Client: How does a small helical binder grip a surface where oily and aromatic side chains lie among charges and exposed backbone? It has to cover the first kind without stranding the second away from water. The target is a BLUF domain-containing protein from Motilimonas.

Target sequence: MNLYRIVYASTLSESFNSQDIEHILASSRRNNKKQDVSGMLLFSHRYFLQCLEGSRDNINQTYQRILSDERHCRVTIVSYENVTQREFCAWSMGYVPESHLTRELLFKFSASATFDPYTLSNVSALALLKSLHGTVI

Starting 84-residue minibinder: SIKKKIKEKLEEYEELALDKGFNPKDKELIKILKEILKEVAELMKKYSPEGYEKFKKSKKPDLDNPSDLALQFTLLQIEYRRLQ

Computed backbone of the complex, before any changes:
Amino acid sequence: MNLYRIVYASTLSESFNSQDIEHILASSRRNNKKQDVSGMLLFSHRYFLQCLEGSRDNINQTYQRILSDERHCRVTIVSYENVTQREFCAWSMGYVPESHLTRELLFKFSASATFDPYTLSNVSALALLKSLHGTVI
Amino acid sequence: SIKKKIKEKLEEYEELALDKGFNPKDKELIKILKEILKEVAELMKKYSPEGYEKFKKSKKPDLDNPSDLALQFTLLQIEYRRLQ
């Protein structure tokens, strides 16, 4: 089985601007469609929490581009695993803005009501992203 | 100061979204959130007209669309931090 899922957290660069989001979404959706990569991005004004699903080779190639992108830093793998099915197959890159995070939701999946993806376990990070499935843009 | 007022209004939005949830069917909440962001935009225009014009050049969310309203909040917070 050649289906993999990576979840990573990162921090927006200090020079990050609102146009960068538009560019990231457009390029990610285009590139992911070409490589049969699906995924979801939870985006706050400080952090990314992102999931990507696809073949091992395509996920690794995509992740290497992510690592070299100067629009974020402190890229940290939360999980990388072989999986039996996609969870976010409806999107080349789904997008969920920060406003969909509530104290109740954050308390359910983390030790605090503050969104800090670096403190989420691999299980909690995936569960949080799955709980936001119906809010994807 | 104008900068401090912008921060306070963004925090007001954040507290409402964190406490009540972002429910697109809650028309009264959405109306309140939209008005807060309109006020933030006007304050940002006063504080940094040049920075605000660069912000406006990006593809802007439609504030009458609840999903786009949520995106607008995040974009305005990013621009506020950049104006620091």

Consultant: All the structures and outcomes here are computed, and none has been tested experimentally. Each mutant is compared with the baseline, the best design so far. Mutations are always in the binder, and the partners they touch are in the target.

Client: What about Glu15 to Asp, Ala70 to Gln, Phe73 to Tyr and Gln77 to Lys? Glu15 pairs with target Arg103, Ala70 touches Pro97, Gln77 touches His45, and Phe73 has no steady partner.

Consultant: Predicted affinity decreases sharply. The binder cannot be placed reliably, so no contact explains it.

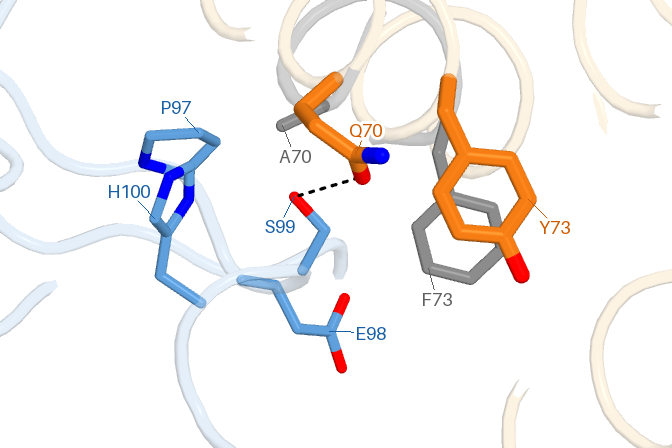
Ala70 to Gln and Phe73 to Tyr near target Pro97 and His100, with old side chains gray, new ones orange and target residues blue. Here and below, any dashes link polar atoms that lie close in one sampled model; the discussion ignores those that don't recur across predictions.

Client: And Leu29 to Ala with Leu71 to Tyr? Only Leu71, on helix 4, meets the target, at Tyr95.

Consultant: This mutant outperforms in silico and becomes the baseline. Tyr71 keeps Tyr95, adds Ile21 and Phe43, and hydrogen-bonds to Glu22. Its ring and hydroxyl probably suit a hydrophobic patch with a polar rim, though Ala29 may contribute indirectly.

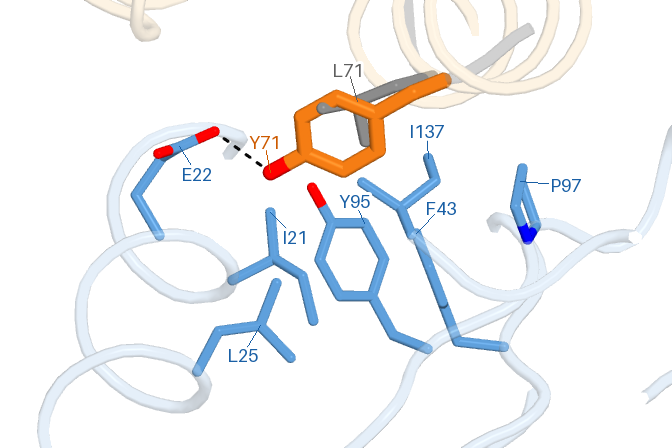
Leu71 to Tyr among target Ile21, Glu22, Phe43 and Tyr95.

Client: Phe22 to Val, Val40 to Leu, Ser58 to Ala and Lys59 to Ala? Loop residue Phe22 touches target Ser99, Ser58 meets target Glu22, Lys59 grazes it, and Val40 lacks a partner.

Consultant: Predicted affinity is about level, so the baseline stays. Val22 still reaches Ser99, suggesting the ring is dispensable, and Ala58 meets Ser18.

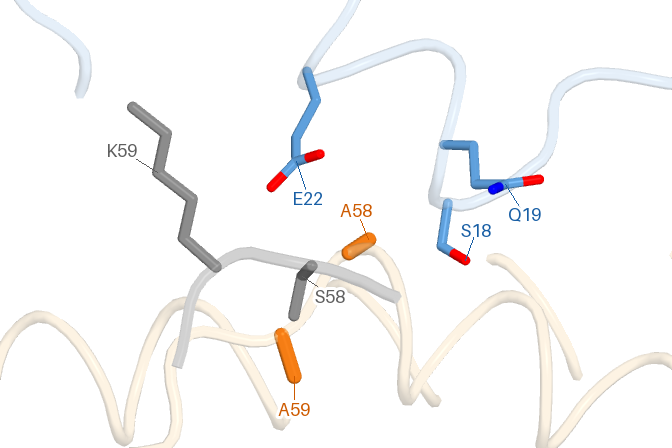
Ser58 to Ala and Lys59 to Ala beside target Ser18, Gln19 and Glu22.

Client: Lys54 to Ile and Ser67 to Asn? Lys54, on helix 3, lies against Asn17 and Gln19, its backbone bonding to Ser18 and Gln19. Ser67 hydrogen-bonds to His100 and the Thr135 backbone, and touches Ile137.

Consultant: Little changes in silico, and neither is kept. Ile54 holds its neighbours without the backbone bonds, while Asn67 reproduces serine's contacts.

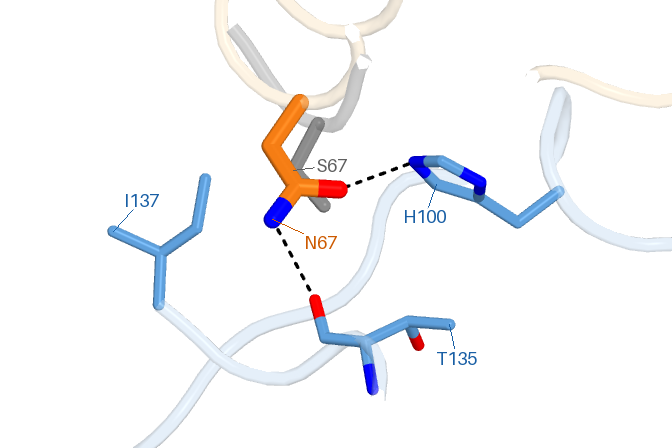
Ser67 to Asn beside target His100, Thr135 and Ile137.

Client: What of Ser67 to Asp with Tyr13 to Phe? Tyr13, on helix 1, hydrogen-bonds to Ser99.

Consultant: It roughly ties the baseline in silico and is set aside. Phe13 still touches Ser99, and Asp67 still bonds to His100. The lost bonds to Ser99 and Thr135 seem to matter little.

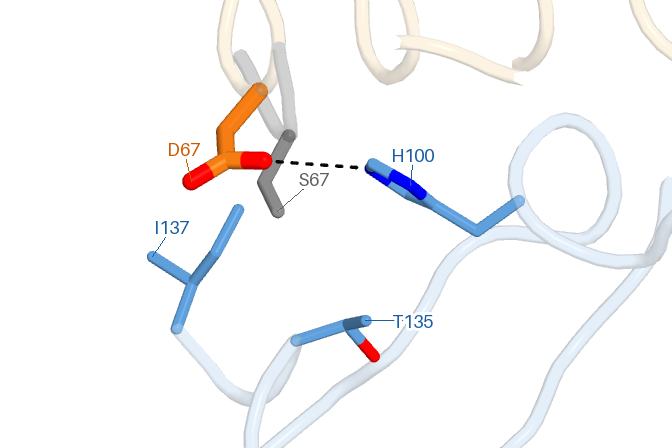
Ser67 to Asp near target His100, Thr135 and Ile137.

Client: Leu18 to Met and Arg81 to Glu? Leu18 rests on Thr102 and Arg103. Arg81 bonds to the backbone of Leu12 and Ser13, close to positively charged target Arg46.

Consultant: Predicted affinity decreases. Met18 retains Arg103, but Glu81 loses those backbone bonds. Glutamate cannot donate hydrogen bonds to carbonyls, which may outweigh relieving the charge repulsion.

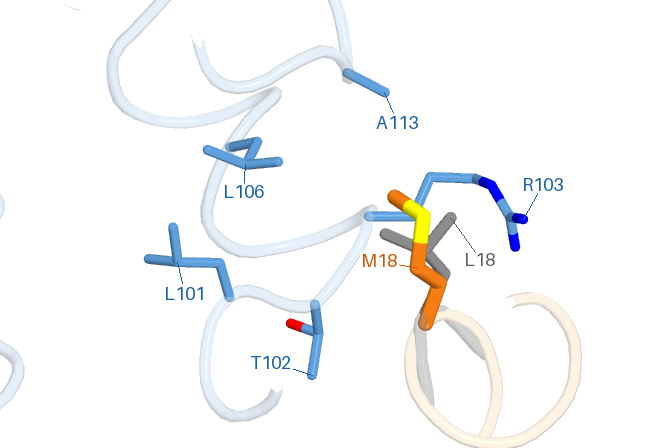
Leu18 to Met near target Thr102, Arg103 and Ala113.

Client: Tyr13 to Gln and Tyr71 to Glu, changing the partners of Ser99 and the Phe43 patch?

Consultant: That underperforms in silico. Gln13 only grazes Ser99, and Glu71 leaves Ile21, Glu22 and Phe43 for Pro97 and Ile137. A carboxylate probably fits poorly on an oily patch bordered by another acid.

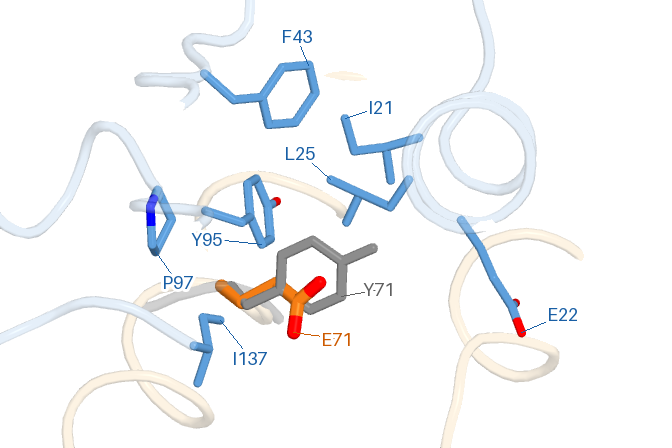
Tyr71 to Glu among target Ile21, Glu22, Phe43 and Tyr95.

Client: Phe55 to Trp and Lys57 to Gly? The Phe55 backbone bonds to Ser18, and Lys57 brushes Gln19.

Consultant: Predicted affinity holds steady, and the baseline stands. Trp55 keeps the backbone bond. Binder Tyr71 loses its bond to Glu22, so that bond may be optional.

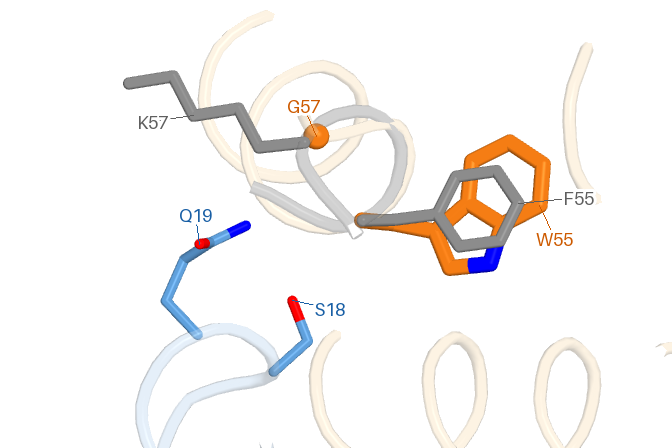
Phe55 to Trp and Lys57 to Gly beside target Ser18 and Gln19.

Client: Tyr13 to Ser, Lys57 to His, Asp68 to Tyr and Leu75 to Thr? Tyr13 and Leu75 contact Ser99 and Ser18, while Lys57 and Asp68 skim Gln19 and Ile137.

Consultant: The mutant underperforms in silico. Tyr68 gains on Ile137 and Thr75 keeps Ser18, but Ser13 loses Ser99, and helix 3 loses backbone bonds. The cost may be shared.

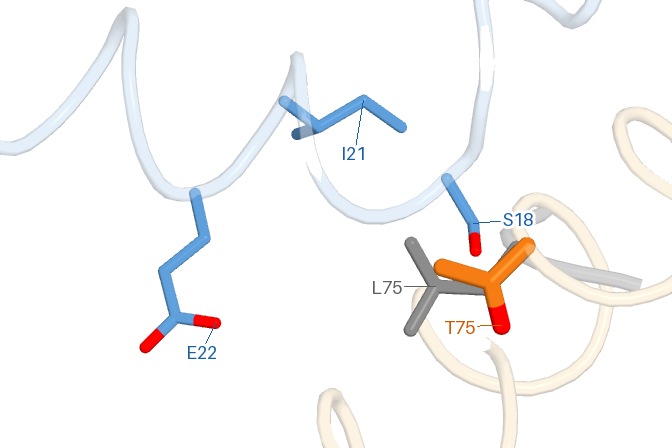
Leu75 to Thr near target Ser18, Ile21 and Glu22.

Client: Glu14 to Lys, Pro66 to Lys, Ala70 to Met and Arg81 to Gly? The first two graze His45 and His100, Ala70 meets Pro97, and Arg81 holds the target backbone.

Consultant: Predicted affinity decreases steeply, leaving no trustworthy binding arrangement. Crowding at Pro97 and losing arginine's bonds are plausible causes.

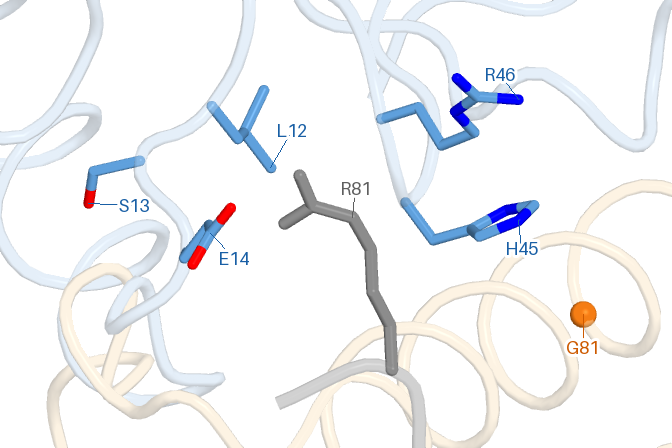
Arg81 to Gly, overlaid on the baseline pose, near target Leu12, Ser13 and Arg46.

Client: Glu15 to Leu, Tyr71 to Leu, Leu75 to Lys and Arg82 to Asn? In order, they contact Arg103, the Phe43 patch, Ser18, and Ser15 with Asn17.

Consultant: It underperforms in silico. Lys75 gains a salt bridge to Glu22 and Asn82 a bond to the Phe16 backbone. These apparently cannot offset losses that include Leu15 releasing Arg103 and Leu71 missing Phe43.

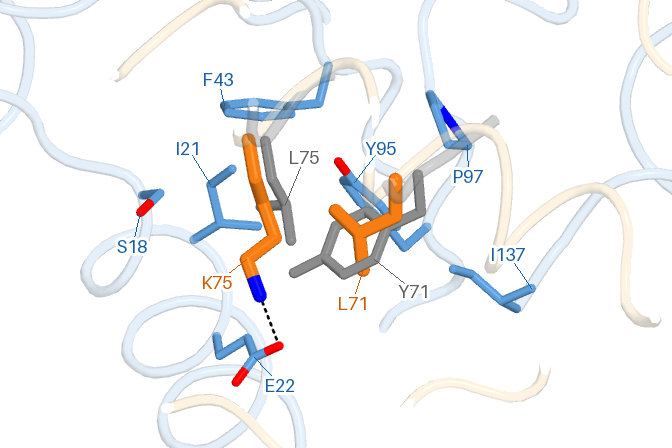
Tyr71 to Leu and Leu75 to Lys near target Ser18, Glu22 and Phe43.

Client: How about Glu15 to Ile and Ala70 to Tyr, opposite Arg103 and Pro97?

Consultant: Predicted affinity decreases. Ile15 forms no salt bridge, Tyr70 moves to Ser99, and binder Tyr13 and Leu18 lose hydrogen bonds. The bulky ring may push helix 1 away.

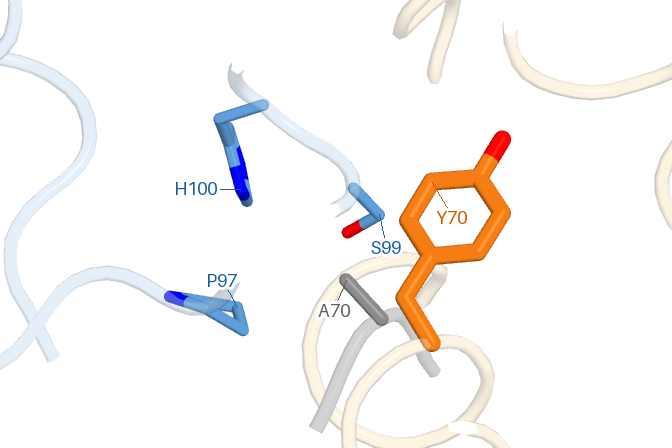
Ala70 to Tyr beside target Pro97, Ser99 and His100.

Client: Ala70 to Leu and Ile78 to Tyr? Ala70 faces Pro97, and Ile78 sits against Phe16, Asn17 and His45.

Consultant: This underperforms badly in silico, and its placement is uncertain. Both side chains grow, so helix 4 may no longer fit.

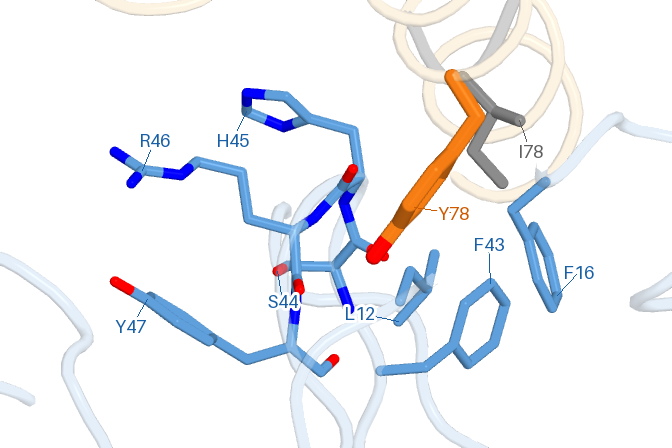
Ile78 to Tyr, overlaid on the baseline pose, near target Phe16, Phe43 and His45.

Client: Phe22 to Val, Lys54 to Ile, Phe55 to Tyr and Ser67 to Asn? Their partners include Ser99, Gln19, Ser18 and His100, respectively.

Consultant: Predicted affinity increases, and all four enter the baseline. Those partners persist, though Tyr55 only brushes Ser18. Binder Ala17 now reaches Ser99, and Ile78 reaches Ser18, perhaps reflecting better seating. Only Tyr55 is absent from the earlier neutral mutants, but the gain may need the combination.

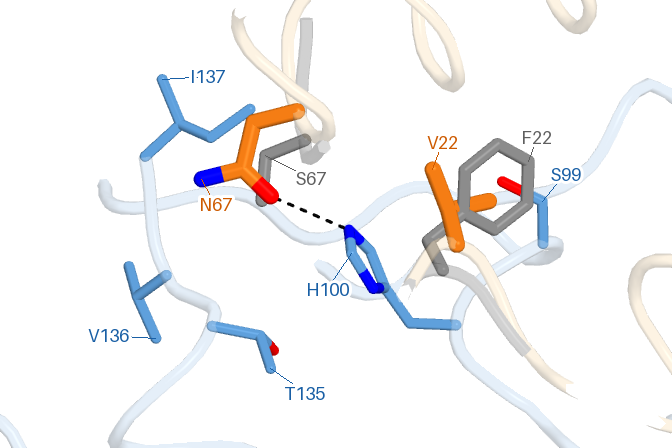
Ser67 to Asn and Phe22 to Val near target Ser99, His100 and Ile137.

Client: Ile54 to Pro and Ile78 to Trp? Ile54 touches Asn17 and Gln19, and Ile78 lies between the Phe16 loop and His45.

Consultant: There is a large decrease in predicted affinity. Trp78 reaches further, to Leu12, Ile21 and Phe43, but Pro54 disengages and binder Glu79 loses its bonds to Ser18. The indole may wedge the surfaces apart, or proline may distort helix 3.

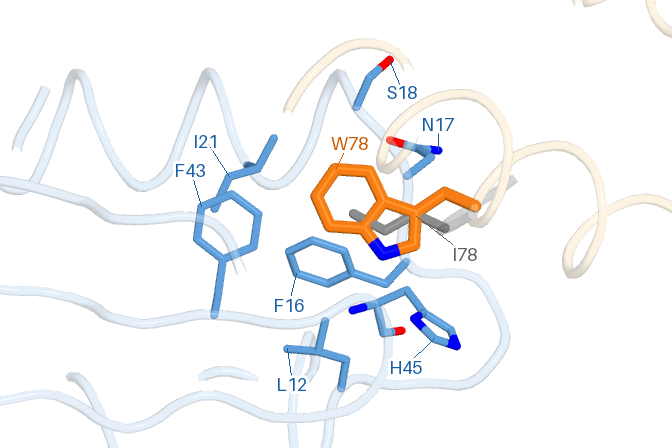
Ile78 to Trp among target Leu12, Phe16, Phe43 and His45.

Client: Glu14 to Gln, Val22 to Ser, Ala70 to Thr and Gln77 to Thr? Val22 meets Ser99, Ala70 meets Pro97, and Gln77 meets His45, which Glu14 skims.

Consultant: The mutant underperforms severely in silico, with no dependable structure to interpret. Even threonine might crowd Pro97, but that is conjecture.

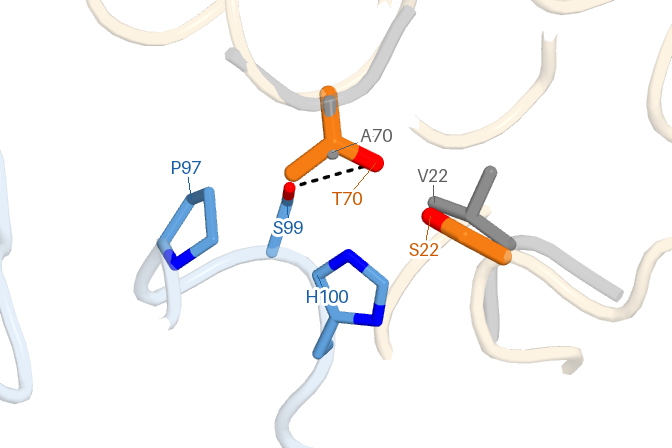
Ala70 to Thr and Val22 to Ser beside target Pro97, Ser99 and His100.

Client: Asn67 to Trp and Tyr71 to Val? Asn67 bonds to His100, and Tyr71 covers the Phe43 patch.

Consultant: Predicted affinity decreases greatly. Trp67 spreads over Val96 and Pro97 but loses the hydrogen bond, Val71 retains only Tyr95, and binder Arg81 loses its backbone partners. Valine is probably too short to span the patch.

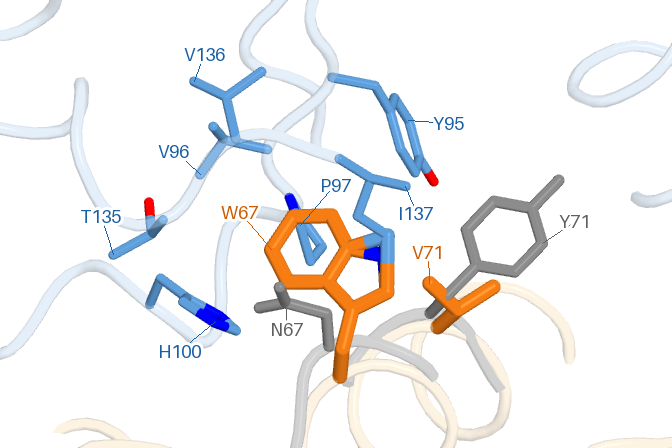
Asn67 to Trp and Tyr71 to Val near target Tyr95, Pro97 and His100.

Client: Leu75 to Gln and Glu79 to Ala? Both touch Ser18, and Glu79 hydrogen-bonds to its side chain and backbone.

Consultant: The pair underperforms in silico. Gln75 adds a backbone bond to Ser18, but Ala79 hardly reaches it. The carboxylate probably caps the start of that target helix, which alanine cannot do.

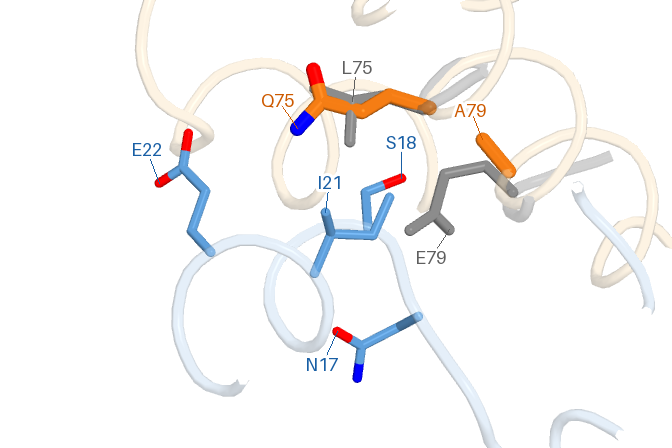
Leu75 to Gln and Glu79 to Ala near target Asn17, Ser18 and Ile21.

Client: Tyr13 to Phe and Lys59 to Gln? Tyr13 bonds to Ser99, and loop residue Lys59 now has no steady partner.

Consultant: Predicted affinity increases, making this the baseline. Phe13 only grazes Ser99 and Gln59 makes no lasting contact, so the contacts do not explain the gain.

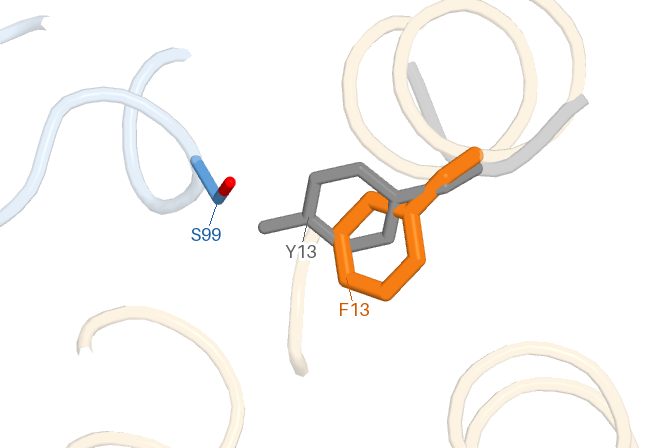
Tyr13 to Phe beside target Ser99.

Client: Which design is best overall?

Consultant: That one, which far outperforms the start in silico and has a confidently modelled interface. It carries Phe13, Val22, Ala29, Ile54, Tyr55, Gln59, Asn67 and Tyr71.

Final sequence: SIKKKIKEKLEEFEELALDKGVNPKDKEAIKILKEILKEVAELMKKYSPEGYEIYKKSQKPDLDNPNDLAYQFTLLQIEYRRLQ

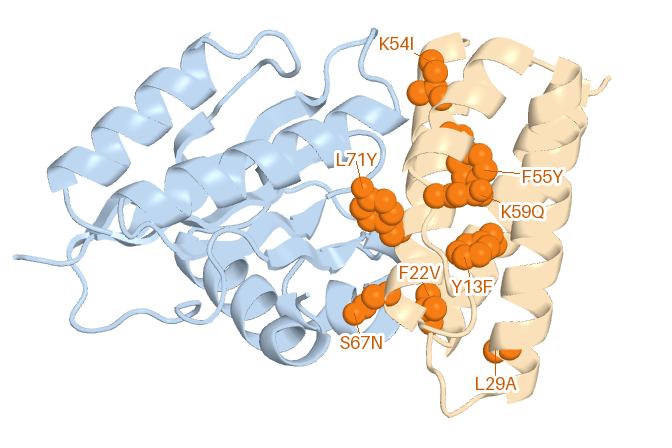
The final complex, with the target pale blue, the binder pale orange and side chains that differ from the start as orange spheres.

Client: So what does this target want from a binder?

Consultant: The mutations come in groups, so each preference is an inference. The predictions favor a closely fitted helix 4, with aromatic Tyr71 over target Ile21, Phe43 and Tyr95, tiny Ala70 against Pro97, and medium-sized, hydrophobic Ile78 by Phe16 and His45. Around these they favor polar anchors: Glu79 accepting hydrogen bonds from Ser18, Arg81 donating them to the Leu12 and Ser13 backbone, and a small polar residue at 67 for His100. On helix 1, acidic Glu15 and Asp19 pair with Arg103.

They disfavor enlarging binder position 70, putting aromatics at 78, shrinking or charging 71, and removing the anchors, even when the replacement adds contacts elsewhere.